The binder covered a broad surface of the putative N-acetyltransferase YjaB from Mycobacterium basiliense, where helices, strands and loops presented hydrophobic side chains among charged ones. All structures here were computer models, and every effect on binding was predicted from them rather than measured.

Target sequence: MGNTKRFASFGHRPQPVGEGKRDDGRVVGAVYRRAKTADKIRVEGRTYVVVAASTVRSQAVTRPHVELRPCLGAEEYPTLVRIWRSAIDATHGFVRPEHLARIEDRLPREFLPAVNLTVALVDGRPVGFAGVTADKLEMLFVDDDFRGKGIGTVLLNAARQRDPHLLVDVNEQNTQAVDFYRRRGFASIGRSAVDGDGLPYPLLHLQISSPS

Starting binder, 65 residues: MDYEERMRRLEEMLDRLDELAESGNSPEYRKAVRKFIRFMMRRFGPFPSFSFLNSASADDDDSEE

The binder had two helices and a long tail. Its first helix lay along target His99, Arg102, Ile103 and Arg106, while its second ran from target Glu110 and Phe111 across the strand bearing Glu138. Each mutant was built from the parent, the best design up to that point.

## Mutant 1

The mutant with tyrosine in place of Arg42 and asparagine in place of Phe50 was predicted to be neutral for binding. On the second helix, Tyr42 kept arginine's contact with target Leu203 but exchanged Asp169 for Asp195. In the tail, Asn50 grazed target Asn174, where phenylalanine had lacked a steady partner. The binder shifted, gaining and losing hydrophobic contacts that may have cancelled out. The parent was kept.

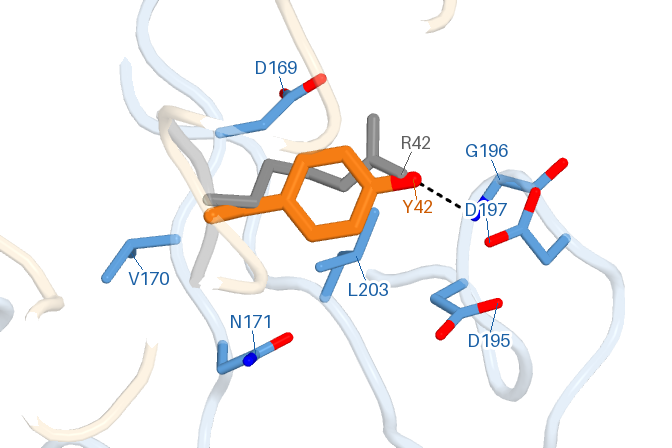
Tyrosine in place of Arg42 near target Asp169, Asp195 and Leu203, with the old side chain gray, the new one orange and target residues blue. These views use one predicted model apiece and draw its polar contacts as dashes; some don't hold up in repeat predictions, and the text doesn't count them.

## Mutant 2

With isoleucine in place of Val33, the modelled complex appeared more stable than the parent's. Both side chains rested against target Glu110 and Phe111 from the second helix, so the extra methyl group probably filled that space better. The pose also moved, bringing binder Pro48 onto target Ile88 and drawing binder Arg9 off target Leu199. This mutant became the parent.

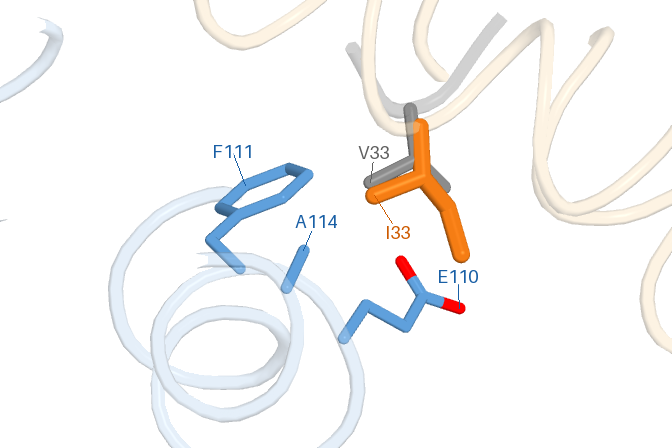
Isoleucine in place of Val33, with target Glu110, Phe111 and Ala114.

## Mutant 3

Leucine in place of Phe39 sharply reduced predicted binding, and the mutant could not be placed reliably. Phe39, on the second helix, had only brushed target Asp197, too little to explain the loss. Its ring may have supported the binder's own fold. The mutation was dropped.

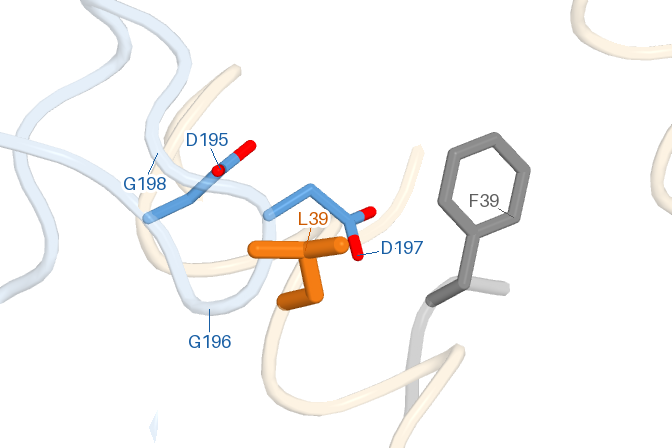
Leucine in place of Phe39, overlaid on the parent's pose near target Asp195 and Asp197.

## Mutant 4

Tyrosine in place of Leu17, together with leucine in place of Asp18, was computed to be strongly destabilizing, leaving the pose uncertain. On the first helix, Leu17 had nestled against target Arg106 and Phe111, and Asp18 had formed salt bridges with target Arg102 and Arg106. Leucine could not supply that charge, and tyrosine may have crowded its site. Neither was kept.

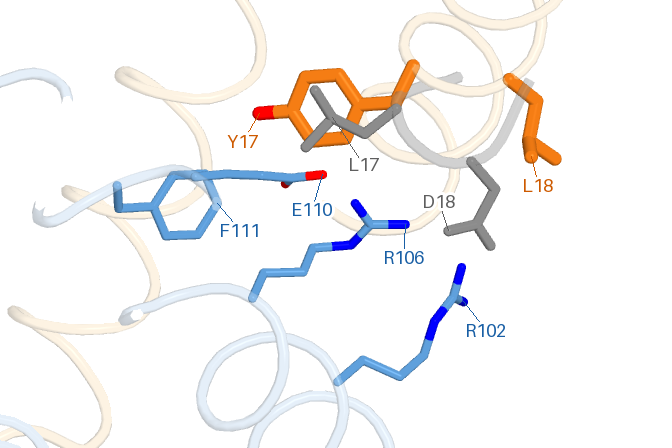
Tyrosine in place of Leu17 and leucine in place of Asp18, overlaid on the parent's pose with target Arg102, Arg106 and Phe111.

## Mutant 5

Carrying aspartate in place of Gly45 and leucine in place of Ala56, the predicted complex appeared less stable. Position 45, just past the second helix, traded a faint contact with target Asn174 for one with Tyr201. Leu56 skimmed target Phe180, where alanine had had no regular partner. The shifted first helix lost packing against target Val95 and His99, a plausible cost. The parent stood.

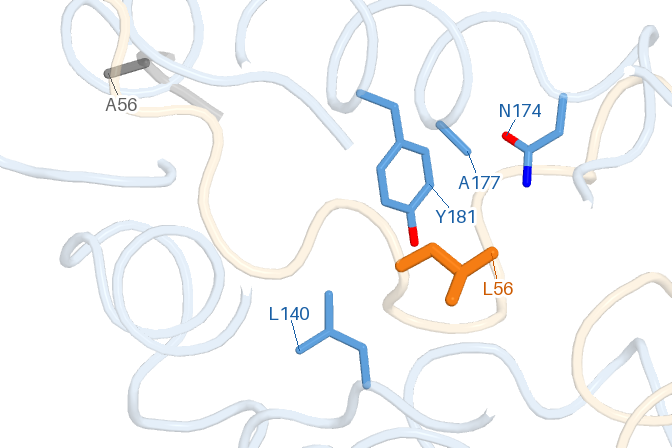
Leucine in place of Ala56, with the parent overlaid on the new pose near target Leu140, Ala177 and Tyr181.

## Mutant 6

Phenylalanine in place of Arg42, with proline in place of Ser63, lowered predicted binding. Phe42 touched target Asp169 as well as arginine's partner Leu203, and the previously free position 63 grazed target Arg183. Binder Asp61 also gained a salt bridge to target Arg184. These added contacts did not explain the decline, and both mutations were discarded.

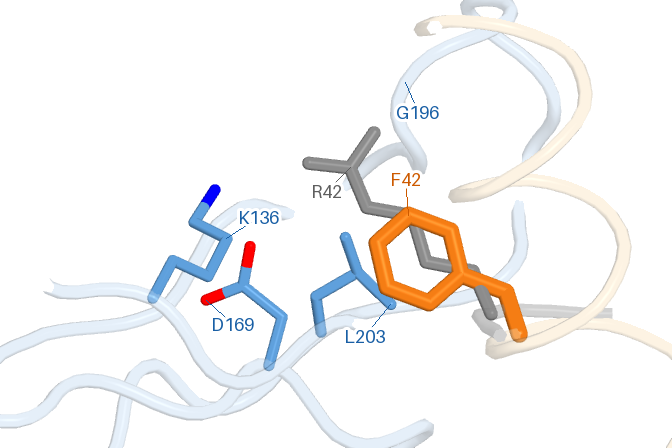
Phenylalanine in place of Arg42, with target Lys136, Asp169 and Leu203.

## Mutant 7

Proline in place of Ala56 was predicted to be neutral. Neither residue engaged the target steadily from this tail position. As the pose shifted, binder Phe47 took over target Ile88 from Pro48, and binder Pro46 left target Ala177. The parent was unchanged.

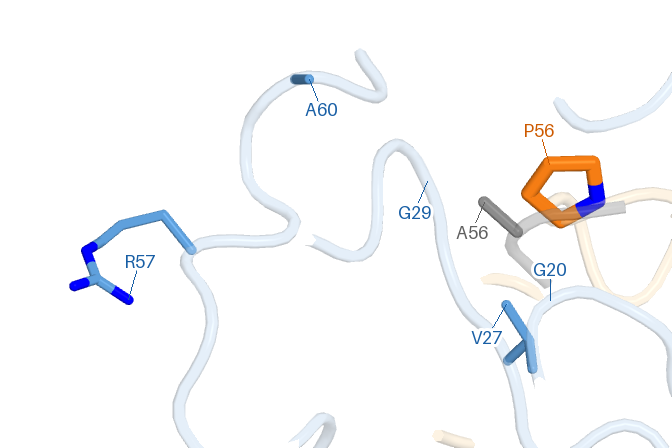
Proline in place of Ala56, with target Val27, Arg57 and Ala60.

## Mutant 8

With asparagine in place of Asp18 and threonine in place of Ser57, the complex appeared far less stable, and no dependable pose was predicted. Ser57 had merely skirted target Gly148. Asparagine kept aspartate's shape but lacked the charge for salt bridges to target Arg102 and Arg106. Alongside mutant 4, this suggested that the charge mattered, though neither mutant isolated it. Both mutations were dropped.

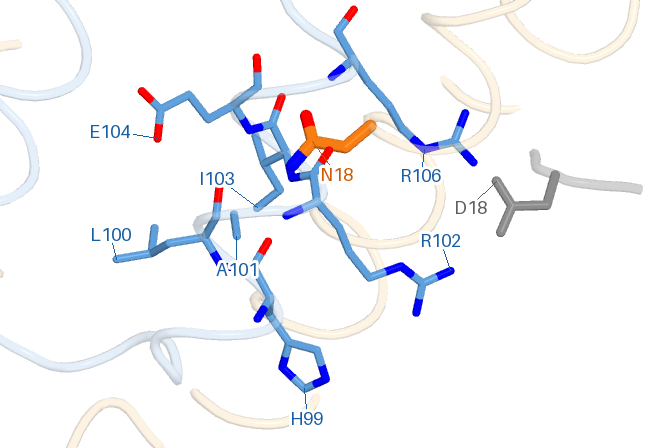
Asparagine in place of Asp18, overlaid on the parent's pose with target Arg102 and Arg106.

## Mutant 9

Isoleucine in place of Met7, with glutamine in place of Asp61, greatly reduced predicted binding and left the placement unresolved. Met7 had reached from the first helix to target Phe94, Val95, Arg96 and His99, a spread that a shorter, branched side chain might not cover. Asp61 had made a backbone hydrogen bond with target Arg184. Either change could have been responsible, and neither was retained.

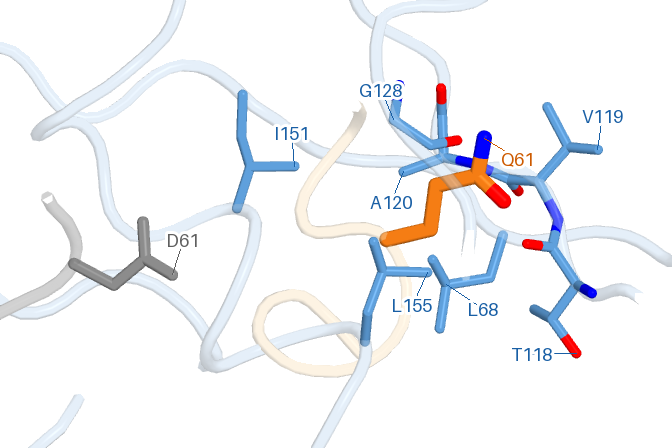
Glutamine in place of Asp61, overlaid on the parent's pose near target Leu68, Val119 and Ile151.

## Mutant 10

Tyrosine in place of Leu14 was computed to be severely destabilizing, with no trustworthy pose. Leu14 had sat on the first helix among target His99, Arg102 and Ile103. That space probably suited a compact aliphatic group better than a long phenolic ring. The parent was kept.

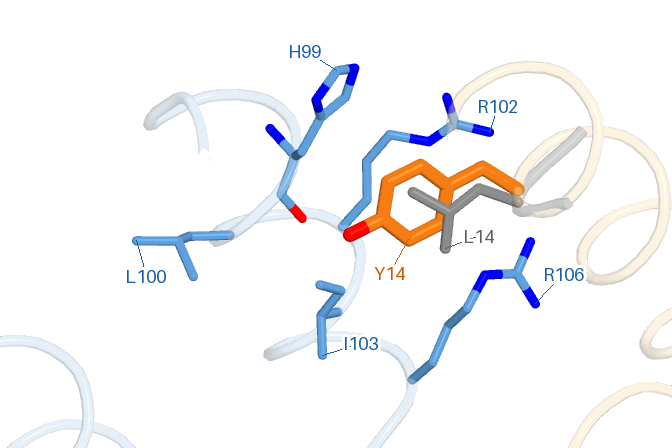
Tyrosine in place of Leu14, overlaid on the parent's pose with target His99, Arg102 and Ile103.

## Mutant 11

Carrying isoleucine in place of Arg42 and glycine in place of Phe50, the modelled complex appeared more stable. Ile42 preserved the contact with target Leu203, and Gly50 lightly met target Gln176. Binder Arg38 gained a salt bridge to target Asp169, although binder Met1, Pro46 and Pro48 lost packing. Isoleucine may have fitted better than the earlier aromatics, or shedding the unengaged Phe50 may have helped. Both mutations passed into the new parent.

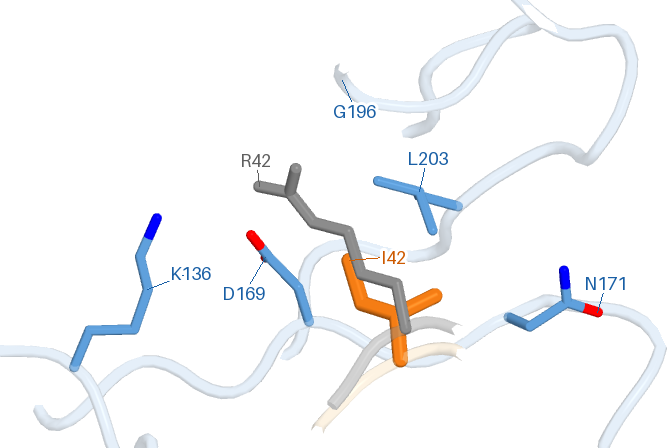
Isoleucine in place of Arg42, with target Asp169, Asn171 and Leu203.

## Mutant 12

Tyrosine in place of both Phe36 and Pro46 cut predicted binding steeply, and the binder's position became doubtful. Phe36, on the second helix, had lain against target Ile103 and Phe111, a greasy site where a hydroxyl might go unsatisfied. Pro46 had touched target Leu140 and probably stiffened the start of the tail. Neither mutation was kept.

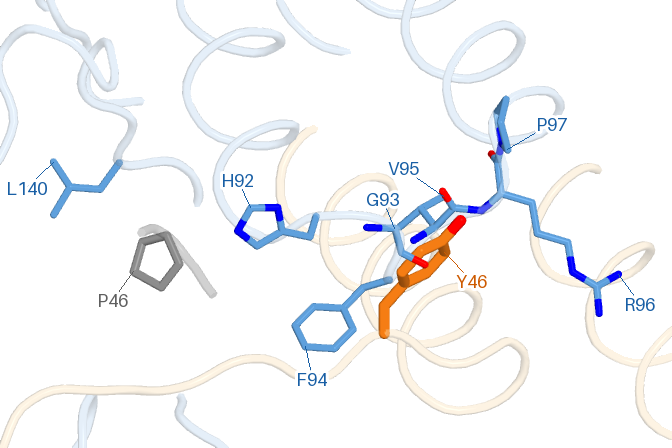
Tyrosine in place of Pro46, overlaid on the parent's pose near target Phe94, Val95 and Leu140.

## Mutant 13

Serine in place of Pro48, with lysine in place of Asn54, was predicted to be stabilizing. Position 48 swapped a glancing contact with target Thr91 for one with Asn174. Lys54 approached the like-charged target Arg147, where asparagine had been unengaged. Neither change explained the gain directly, but the shifted pose added packing of binder Met7 against target His99 and binder Ile42 against target Asp169. This mutant became the parent.

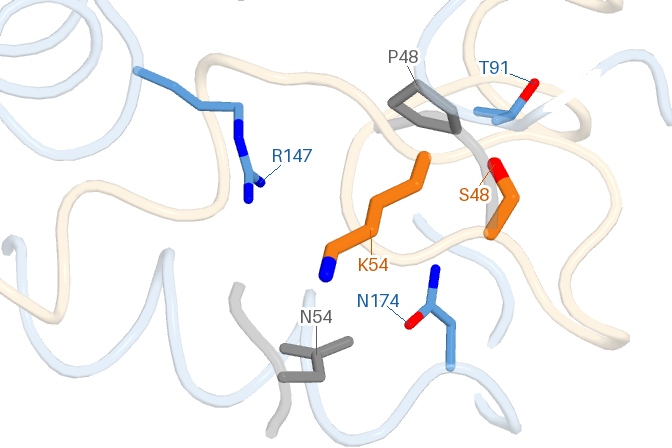
Serine in place of Pro48 and lysine in place of Asn54, with the parent overlaid on the new pose near target Thr91, Arg147 and Asn174.

## Mutant 14

With leucine in place of Tyr29 and glutamate in place of Met41, the computed complex appeared much less stable and had no settled pose. Both positions lay on the second helix. Leucine could not reproduce Tyr29's hydrogen bond to target Glu110. Met41 had rested on target Leu137 and Glu138, where a new negative charge would probably be repelled. The parent stood.

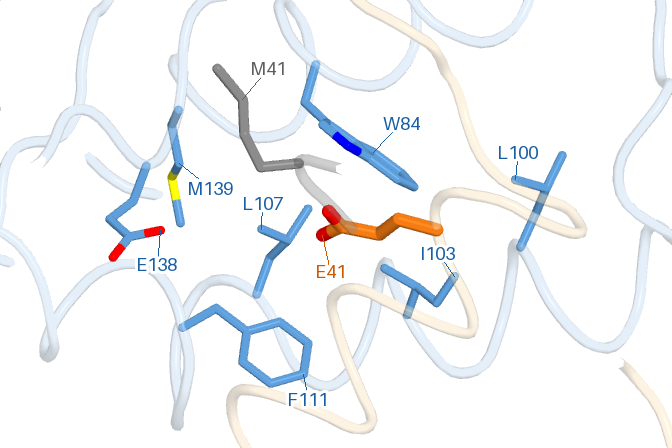
Glutamate in place of Met41, overlaid on the parent's pose with target Phe111, Glu138 and Met139.

## Mutant 15

Glutamate in place of Ser49, with lysine in place of Ser57, improved predicted binding. Glu49 leaned on target Phe180, perhaps through its methylene groups, where serine had made no steady contact. Lys57 gave up serine's light touches on target Leu140, Gly152 and Phe180. The pose shifted too, so the source of the gain stayed uncertain. Both tail mutations were carried forward.

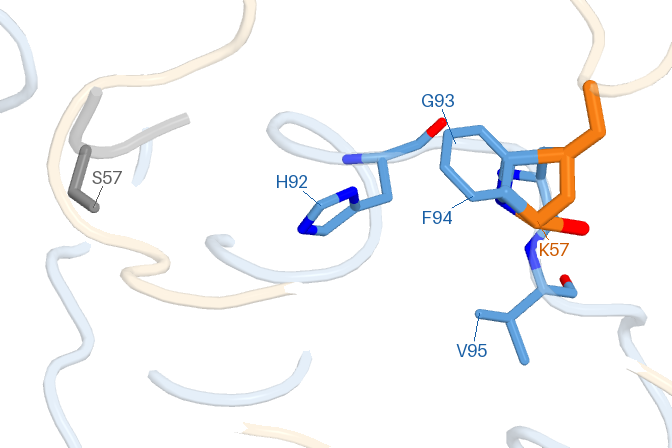
Lysine in place of Ser57, with the parent overlaid on the new pose near target His92, Phe94 and Val95.

## Mutant 16

Aspartate in place of Gly45, with glutamine in place of Ser55, was predicted to be strongly destabilizing. Asp45 still hydrogen-bonded to target Asn174, as glycine's backbone had. Position 55 moved from the fringe of target His92 and Phe94 onto Arg147. Despite gains at binder Met1 and Phe47, binder Glu5 lost its hydrogen bond to target Tyr201, and binder Arg9 lost target Asp195 and Leu199. As in mutant 5, removing glycine may have strained the turn and displaced the first helix. The parent was kept.

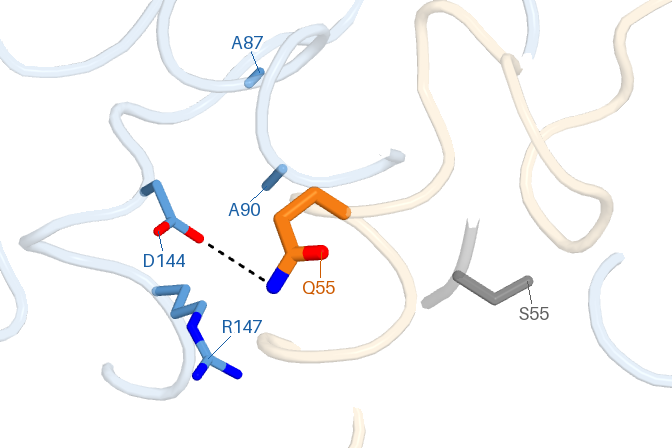
Glutamine in place of Ser55, with the parent overlaid on the new pose near target Ala90, Asp144 and Arg147.

## What the predictions favored

Mutant 15 was the best design, carrying Ile33, Ile42, Ser48, Glu49, Gly50, Lys54 and Lys57. It was predicted to bind far better than the starting binder, with a confidently modelled interface.

Final sequence: MDYEERMRRLEEMLDRLDELAESGNSPEYRKAIRKFIRFMMIRFGPFSEGSFLKSAKADDDDSEE

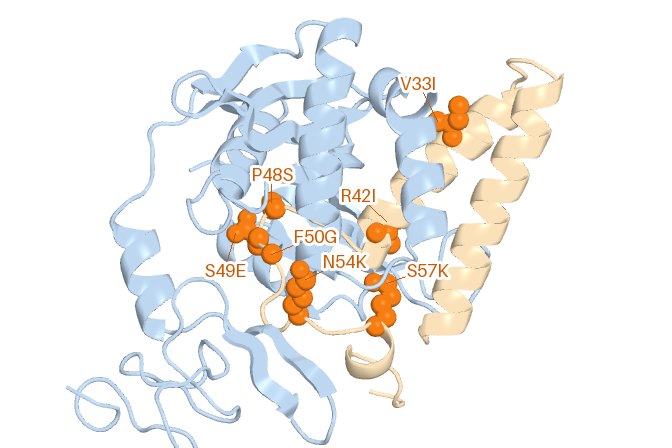
The final complex, with the target pale blue, the binder pale orange and side chains differing from the start as orange spheres.

The predictions favored hydrophobic cover over target Ile103 and Phe111, supplied by binder Leu14, Leu17, Ile33, Phe36 and Ile37, with Met7 and Met41 extending it on either side. Complementary charges lined the edges: binder Asp15 and Asp18 faced the target's Arg102 and Arg106 patch, while binder Arg9, Lys35 and Arg38 faced its acidic residues. Binder Tyr29 supplied a hydrogen bond to target Glu110.

Beyond the helices, the best model paired the backbone of binder Ile42 with target Asn171, and that of binder Phe47 with target Leu140 and Val142. The more distant tail accepted several substitutions.

The clearest changes to avoid were tyrosine at binder position 14 and leucine at 39, each tested alone. Paired mutations argued more tentatively against neutralizing Asp18, shortening Met7, adding polarity at 36 or 41, and putting aspartate in place of Gly45.